# Mutating a minibinder against Bradymonadales SecB

The target is the preprotein translocase subunit SecB from Bradymonadales, a chaperone of bacterial protein export. The site consists of an exposed β-strand and the helices and loops beside it.

Target sequence: MDNDYLSPIQLIGTSLRELHFKFSEERGSFDLKELDYKLSLQGGVGIDEYDPNEAITTFRVEVEWVEGDGPFELRIEYAAIARQDGSLSREVFEKQCRLSIMSAILSYMRPMISRLMDEAGESFRLPLIDLRQLASSSSQSDDS

Starting 76-residue minibinder: RILFTFEPIDIWFRSDGSYYVVIRIRTYTYDDDGDVEIIEIEFEEEVTVTYNPDDGTREVRRRIIRRTERRYRRRR

Folding the sequences together gives this model.
């Protein structure tokens, strides 16, 4: 083993692909603890056609309020460029990007969303979501 | 560039602390011949969280509403 403490996959770049945030004019009348909302998460992994050791991972978050208007509108999409050292198969590299890199992107999104909420005077925070747990409930024989 | 995607994960958060999850996952597995096995899973689960205020513990109950799985193979 070359280096047991470093991941064979490293982030080499990140970028904000889309940000939509709009504050409601009626924001003061909302109690976030009393509102139902939908959180939509969408991810994707693209391995480079010419360099199989490079991949782009995207992750998108949207908030929707169940009963019409809420205190804000939020859509955000982040992308990360990941590179592996060549030790991983294509299948393993893609899987690691899905599980590990998307979690890293989420950790970048969280403080950004918190800062937006602070500027808007809102208490909303992105819930902590265990993507590994979600993936494991979809697989009965997956040994990850 | 080749993009592998999975369907959205939708989580409905209710004010009583429960939530409802719909997950759609597509997984690609490549063999030595370059053929692709595609596994599509649709998973729907309701999760109820109950707090015990006496000791601050949580009880989590899970109820799987629906899980479907499709497997198919695509040649290049």
């Amino acid at each position: 083993m070359d280096n047991d403490y470093l991941s064979p996959i490293q982030l080499i770049g990140t970028s904000l692909r889309e940000l939509h945030f709009k504050f409601s004019e009626e924001r003061g009348s909302f109690d976030l603890k009393e509102l139902d909302y939908k959180l939509s998460l969408q991810g994707g992994v693209g391995i480079d056609e010419y360099d199989p050791n490079e991949a782009i991972t995207t992750f998108r978050v949207e908030v929707e309020w169940v009963e019409g208007d809420g205190p804000f509108e939020l859509r955000i999409e982040y992308a990360a460029i990941a590179r592996q050292d060549g030790s991983l198969s294509r299948e393993v590299f893609e899987k690691q990007c899905r599980l590990s890199i998307m979690s890293a992107i989420l950790s970048y999104m969280r403080p950004m969303i918190s800062r937006l909420m602070d500027e808007a005077g809102e208490s909303f925070r992105l819930p902590l979501i265990d993507l590994r747990q979600l993936a494991s409930s979809s697989s009965q024989s997956d040994d990850s | 560039r080749i993009l592998f995607t999975f369907e959205p994960i939708d989580i409905w958060f209710r004010s009583d602390g429960s939530y409802y999850v719909v997950i759609r996952i597509r997984t690609y597995t490549y063999d030595d011949d370059g053929d692709v096995e595609i596994i599509e899973i649709e998973f729907e689960e309701e999760v109820t969280v109950t707090y015990n205020p006496d000791d601050g513990t949580r009880e989590v109950r899970r109820r799987i509403i629906r899980r479907t799985e499709r497997r198919y193979r695509r040649r290049r």

The binder's first strand pairs with target residues Tyr37 to Ile47, while its other strands approach the target helix bearing Leu134, Ser137 and Ser138. All structures and reported effects come from computer predictions of the interface, not from measurement. Each mutant is built on and compared with the current lead, initially the starting design.

## 1. Binder position 15

p.Ser15Pro leaves predicted binding about the same and is not kept. In this binder loop, serine rests against target Glu34 and makes a backbone hydrogen bond to Asp36. Proline, which has no backbone NH, gives up that bond but lies against target Lys33, Glu34 and Leu35, apparently an even trade.

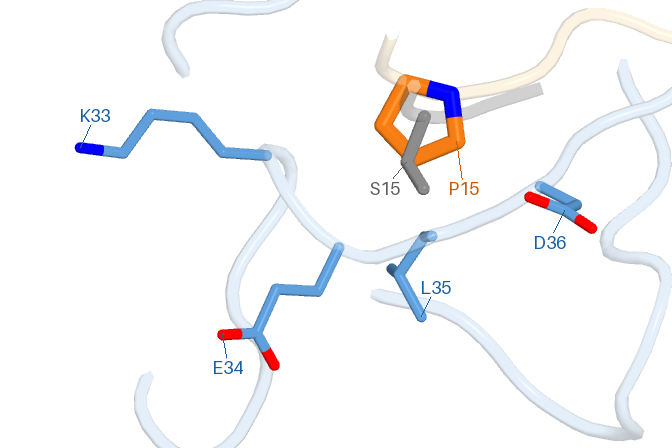
p.Ser15Pro beside target Lys33 to Asp36, with the old side chain gray, the new one orange and target residues blue. Only one of the repeated predictions is pictured each time, with dashes for its possible hydrogen bonds; the text counts only contacts that most of the models share.

## 2. Binder positions 1, 10 and 14

p.Arg1Ala + p.Asp10Ser + p.Arg14Lys is predicted to destabilize the complex. The mutant cannot be placed reliably, so its contacts are unknown. In the lead, Arg1 only grazes the target, Arg14 contacts target Asp36, and Asp10 lies against target Lys38 while hydrogen-bonding to Ser40. Removing an acid beside a lysine is a plausible cost, though no mutation is isolated.

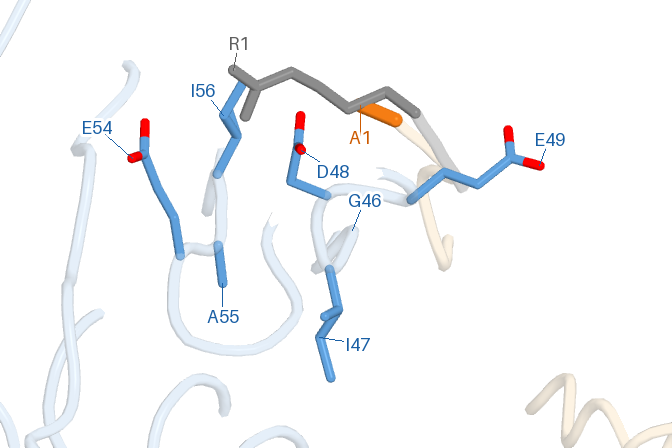
p.Arg1Ala near target Gly46, Ile47, Asp48 and Glu49.

## 3. Binder position 9

With p.Ile9His, the modelled interaction gets weaker. Ile9 pairs through its backbone with target Leu41, whereas the mutant has no dependable bound model. A polar imidazole probably suits the greasy surroundings of target Leu41 and Leu134 less well than an aliphatic side chain.

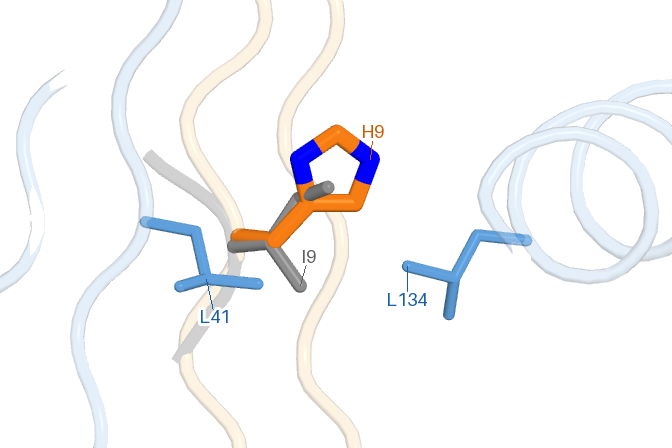
p.Ile9His beside target Leu41 and Leu134.

## 4. Binder positions 7 and 43

p.Glu7Met + p.Phe43Tyr is predicted to bind far better and becomes the current lead. Glu7 only skims target Leu41, but Met7 packs against target Arg98 and takes over the backbone pairing with Gly43 from binder Phe6. Binder Phe4 loses its pairing with target Val45, and binder Leu3 now pairs with target Ile47 and contacts Arg90.

This pattern suggests that the start of the strand slips by one residue, letting a flexible, nonpolar methionine face the target helix. On the third binder strand, Tyr43 keeps phenylalanine's contact with target Ser137 and adds Ser138. Either mutation, or both, could account for the gain.

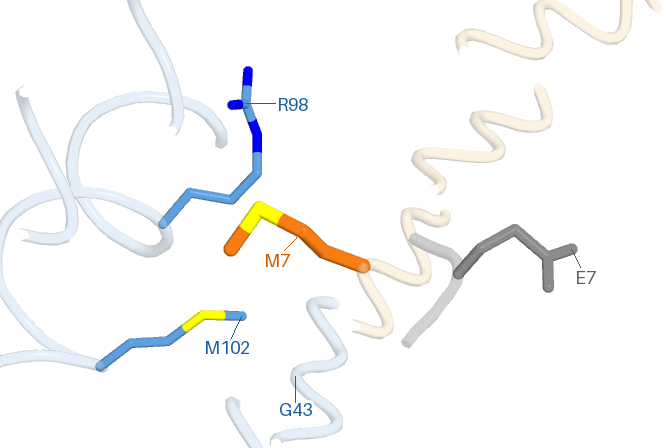
p.Glu7Met with target Gly43, Arg98 and Met102.

## 5. Binder positions 3 and 9

The mutant p.Leu3Tyr + p.Ile9Met is predicted to bind worse. Both positions keep their backbone pairing, and Met9 still covers target Leu41 and Leu134. Tyr3 retains leucine's contact with target Arg90 but trades Glu94 for Ile47, while binder Tyr43 loses target Ser138. The bulkier ring may fit the helix poorly, and a new salt bridge from binder Arg1 to target Glu49 does not compensate.

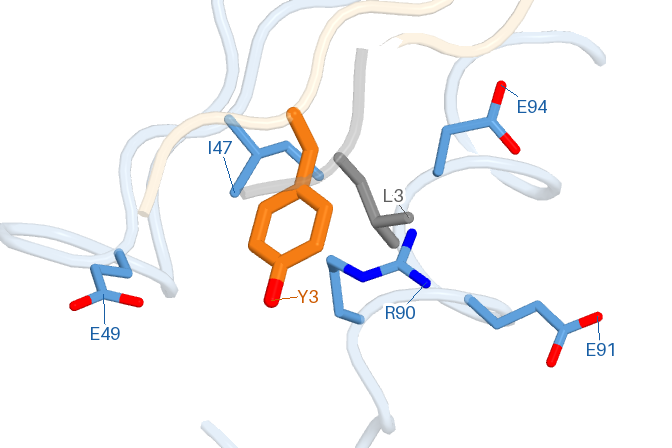
p.Leu3Tyr among target Ile47, Glu49, Arg90, Glu91 and Glu94.

## 6. Binder position 1

p.Arg1His has no clear effect on the modelled interaction, so the lead stands. Histidine hydrogen-bonds to and packs against target Arg90, which arginine only brushes, while binder Phe4 loses contact with target Gly46. Contacts made by a mobile chain end may be worth little.

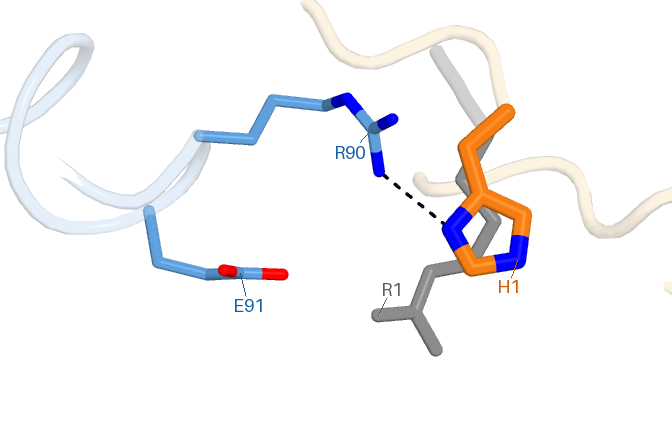
p.Arg1His beside target Arg90 and Glu91.

## 7. Binder positions 3, 11 and 67

p.Leu3Met + p.Ile11Gln + p.Arg67Pro is predicted to destabilize the complex severely. No trustworthy binding arrangement emerges. In the lead, Leu3 and Ile11 pair with target Ile47 and Leu39, and Arg67 hydrogen-bonds to the backbone of target Ser137. Proline cannot donate that bond and may distort the fourth binder strand, while glutamine makes the first more polar. Their shares of the loss are unresolved.

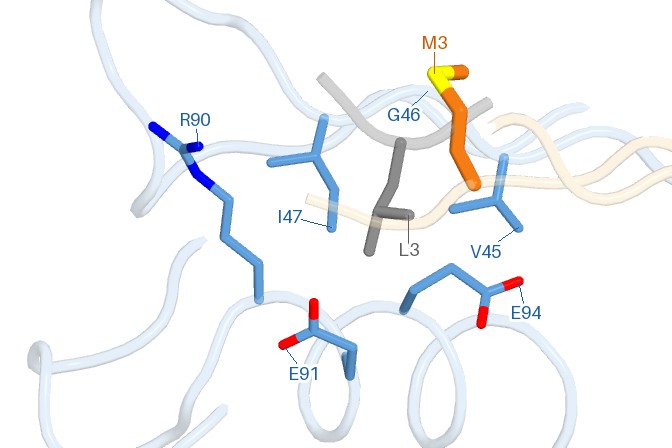
p.Leu3Met, laid onto the lead's pose, near target Val45 to Ile47, Arg90, Glu91 and Glu94.

## 8. Binder position 8

p.Pro8Asp is predicted to stabilize the complex and is carried forward. Both residues make only glancing contact with target Leu41 and Gln42, and binder Ser15 loses a hydrogen bond to target Asp36, so contacts do not explain the gain. Replacing proline restores a backbone NH, which may allow a more regular pairing strand.

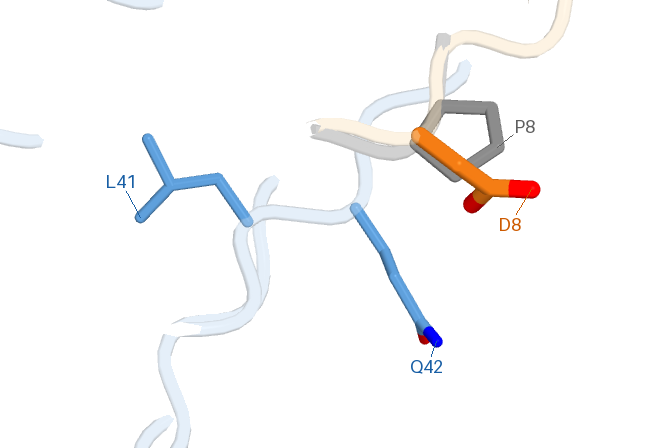
p.Pro8Asp beside target Leu41 and Gln42.

## 9. Binder position 6

Predicted binding is essentially unchanged by p.Phe6Tyr, which is set aside. Either ring only skirts target Gly43, so the added hydroxyl seems to have little to engage. Binder Phe4 loses its contact with target Gly46 at no evident cost.

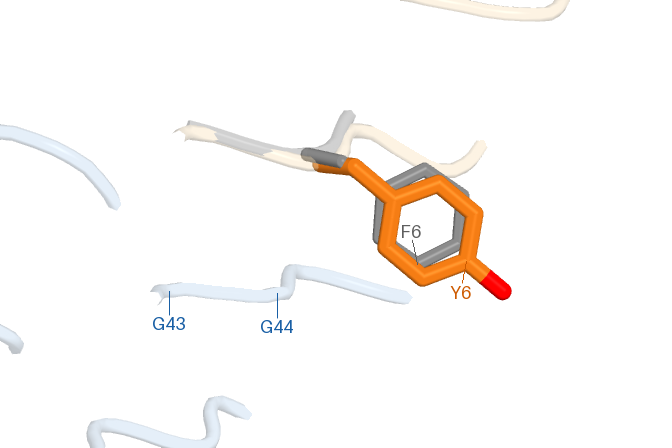
p.Phe6Tyr near target Gly43 and Gly44.

## 10. Binder positions 3, 9 and 15

With p.Leu3Met + p.Ile9Asn + p.Ser15Asp, the modelled interaction gets much weaker. Met3 loses leucine's pairing with target Ile47 and its contact with Arg90. Polar Asn9 stays paired with target Leu41 but no longer reaches Leu134, and Asp15 sets a negative charge close to target Asp36. Binder Tyr43 and Arg67 also lose their links to target Ser138 and Ser137, respectively. All three mutations could contribute.

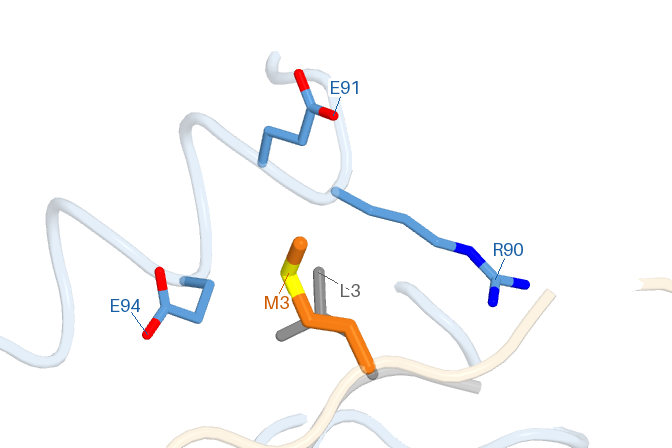
p.Leu3Met beside target Arg90, Glu91 and Glu94.

## 11. Binder positions 9, 10 and 11

p.Ile9Val + p.Asp10Ser + p.Ile11Val is predicted to bind worse. The valines preserve backbone pairing, and Val9 still meets target Leu41 and Leu134. Ser10 forfeits aspartate's salt bridge with target Lys38 and its hydrogen bond to Ser40. That is the most visible cause, although the smaller valines may matter too, and the same Tyr43 and Arg67 links disappear as in mutant 10.

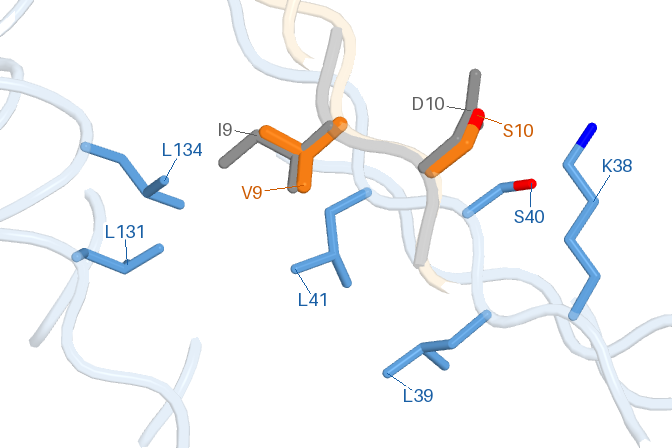
p.Ile9Val and p.Asp10Ser with target Lys38 to Leu41, Leu131 and Leu134.

## 12. Binder positions 2, 6 and 9

The combination p.Ile2Thr + p.Phe6Met + p.Ile9Pro is predicted to destabilize the complex greatly. Its position on the target is uncertain. In the lead, Ile2 contacts target Glu49, Phe6 is peripheral, and Ile9 pairs with target Leu41. Proline is the likeliest cause, since it removes a backbone NH in the middle of the paired strand.

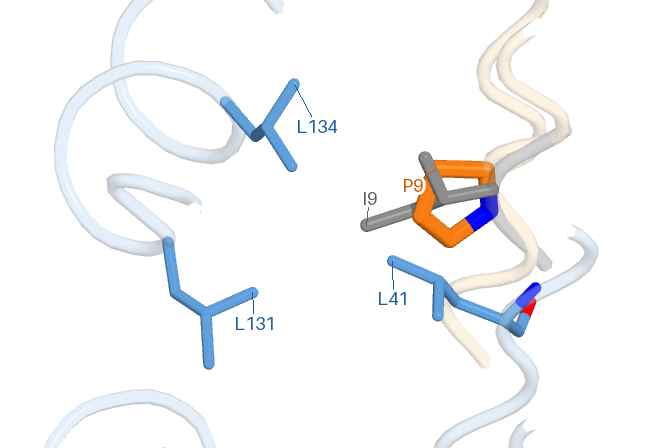
p.Ile9Pro near target Leu41, Leu131 and Leu134.

## 13. Binder position 69

p.Glu69Tyr is predicted to bind about as well as the current lead and is not retained. Neither side chain on this fourth strand engages the target consistently, which may explain the tolerance. Elsewhere, binder Ile2 gains a contact with target Asp48.

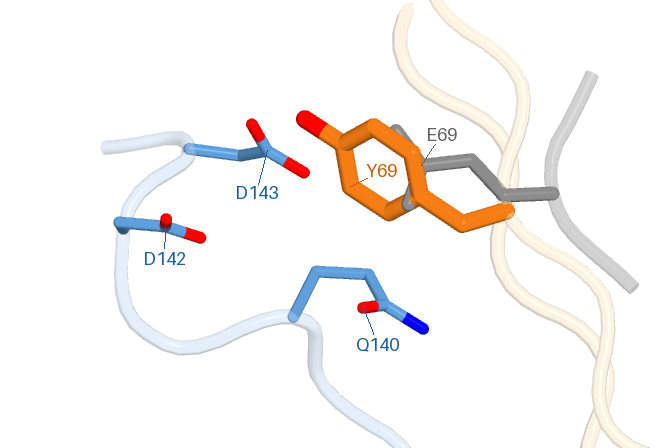
p.Glu69Tyr with target Gln140, Asp142 and Asp143.

## 14. Binder positions 5, 6 and 41

The modelled interaction weakens with p.Thr5Gln + p.Phe6Ile + p.Ile41Leu. Thr5 pairs with target Val45 and hydrogen-bonds to Glu94. The longer glutamine keeps the pairing but bonds to target Arg98 instead. Position 6 stays peripheral, and binder position 41 loses its faint contact with target Ser138. Binder Leu3 also leaves target Glu94, and the Asp10 salt bridge breaks, so the cost may be spread along the strand.

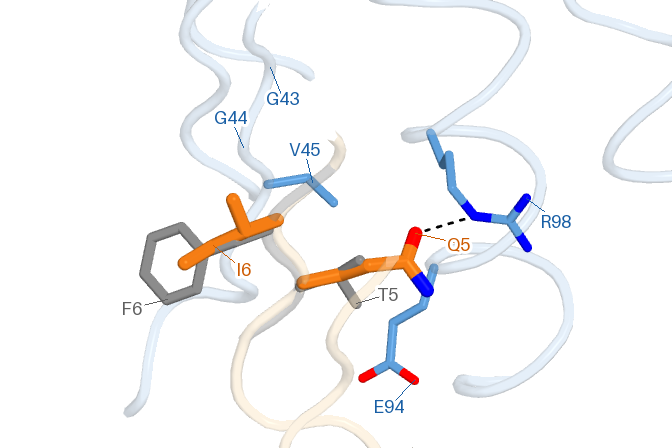
p.Thr5Gln and p.Phe6Ile with target Gly43 to Val45, Glu94 and Arg98.

## 15. Binder positions 3 and 13

For p.Leu3Ala + p.Phe13Met, the prediction is worse binding. Ala3 loses leucine's pairing with target Ile47 and its packing against Arg90 and Glu94. Met13 holds on to target Tyr37 but lacks the ring's contacts with Leu39 and Pro127. Reduced nonpolar coverage at both ends of the strand probably underlies the loss.

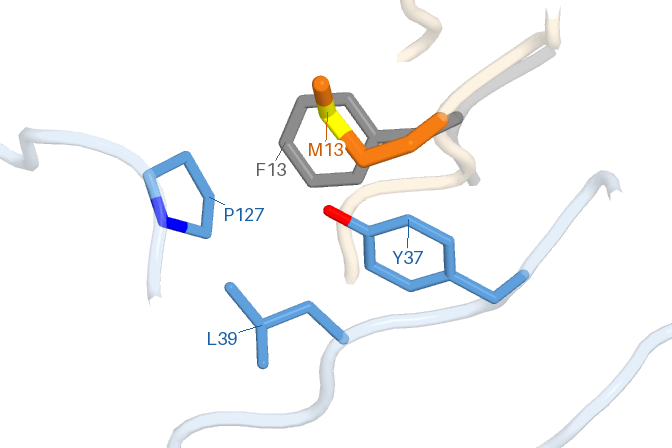
p.Phe13Met with target Tyr37, Leu39 and Pro127.

## 16. Binder positions 1, 15 and 42

p.Arg1Gly + p.Ser15Pro + p.Glu42Tyr is predicted to stabilize the complex and becomes the current lead. Gly1 keeps the backbone hydrogen bond to target Arg90 while removing a positive side chain nearby. Pro15 again exchanges the bond to target Asp36 for packing on Lys33 to Leu35. Position 42 has no persistent target contact before or after, but neighboring binder Ile41 now packs against target Ser138. Since p.Ser15Pro alone was neutral in the starting design, the gain may depend on its companions or the altered background.

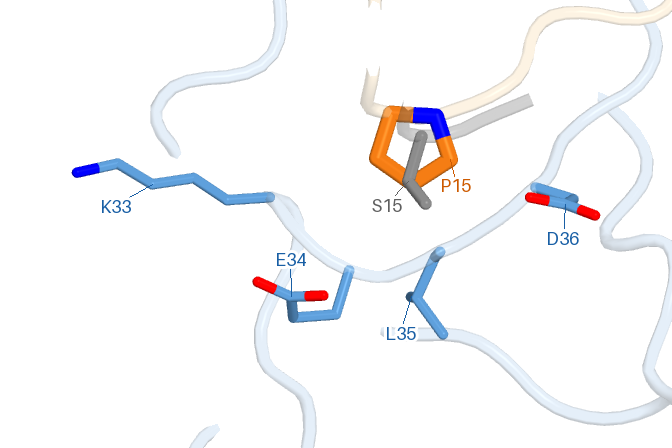
p.Ser15Pro beside target Lys33, Glu34, Leu35 and Asp36.

## 17. Binder positions 6, 28 and 29

p.Phe6Tyr + p.Tyr28Phe + p.Thr29Ile makes little difference to the modelled interaction and is not adopted. Position 6 remains marginal, and position 28 has no lasting target contact. Ile29 packs against target Glu91, which threonine only grazes, perhaps offsetting the lost bond between binder Arg67 and target Ser137.

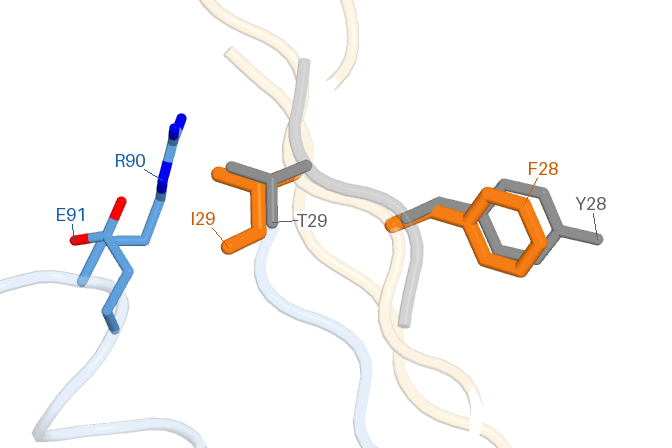
p.Thr29Ile and p.Tyr28Phe near target Arg90 and Glu91.

## 18. Binder positions 1 and 5

p.Gly1His + p.Thr5Val is predicted to bind worse, leaving the lead in place. His1 keeps the backbone bond to target Arg90 and adds packing there. Val5 stays paired with target Val45 and contacts Glu94 and Arg98, but has no hydroxyl to bond with Glu94. Histidine was tolerated in mutant 6, so the missing hydroxyl is the more probable cause.

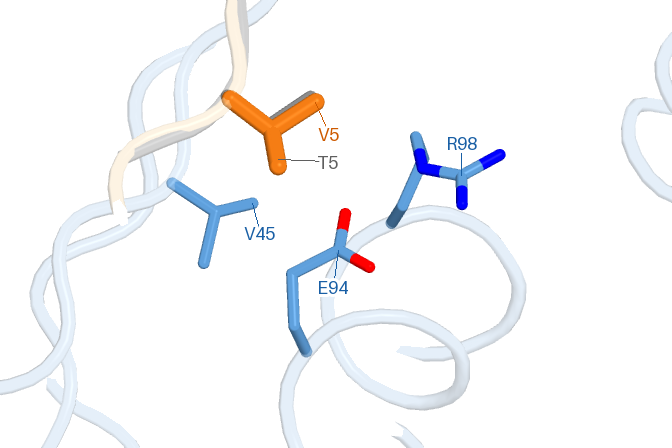
p.Thr5Val with target Val45, Glu94 and Arg98.

## Final design and target preferences

The best design is mutant 16, carrying p.Arg1Gly + p.Glu7Met + p.Pro8Asp + p.Ser15Pro + p.Glu42Tyr + p.Phe43Tyr. It is predicted to bind far better than the starting design, with a confidently modelled interface.

Final sequence: GILFTFMDIDIWFRPDGSYYVVIRIRTYTYDDDGDVEIIEIYYEEEVTVTYNPDDGTREVRRRIIRRTERRYRRRR

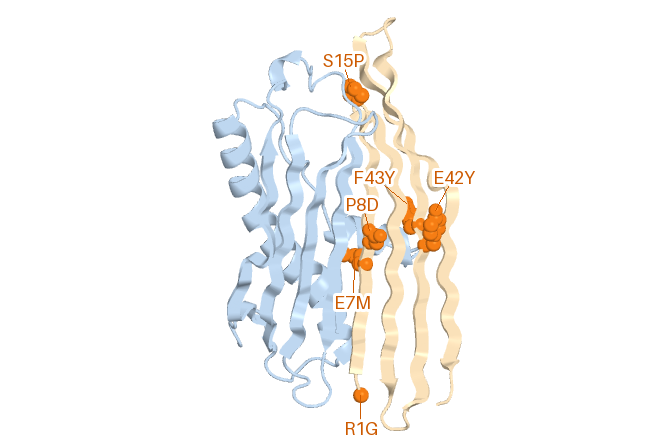
The final complex, with the target pale blue, the binder pale orange and side chains that differ from the start as orange spheres.

The predictions favor a continuous strand in which binder positions 3, 5, 7, 9, 11 and 13 pair with target Ile47, Val45, Gly43, Leu41, Leu39 and Tyr37, respectively. The preferred side chains are mostly nonpolar: Leu3 against the helix at target Arg90 and Glu94, Met7 against target Met102, Ile9 over target Leu41 and Leu134, Ile11 beside target Leu39, and aromatic Phe13 reaching target Pro127. Two polar residues complement them, the Thr5 hydroxyl for target Glu94 and the Asp10 carboxylate for target Lys38 and Ser40. Binder Ile23, Ile41, Tyr43 and Arg67 cover the target helix from Leu134 to Ser138.

The predictions disfavor proline at binder positions 8 and 9, polar residues at 9, replacement of Leu3, Thr5, Asp10 or Phe13, and possibly an acid near target Asp36. Most of these inferences rest on combined mutations, and only p.Pro8Asp and p.Ile9His change the outcome in isolation. Binder positions 6 and 69 appear tolerant of the single substitutions tried.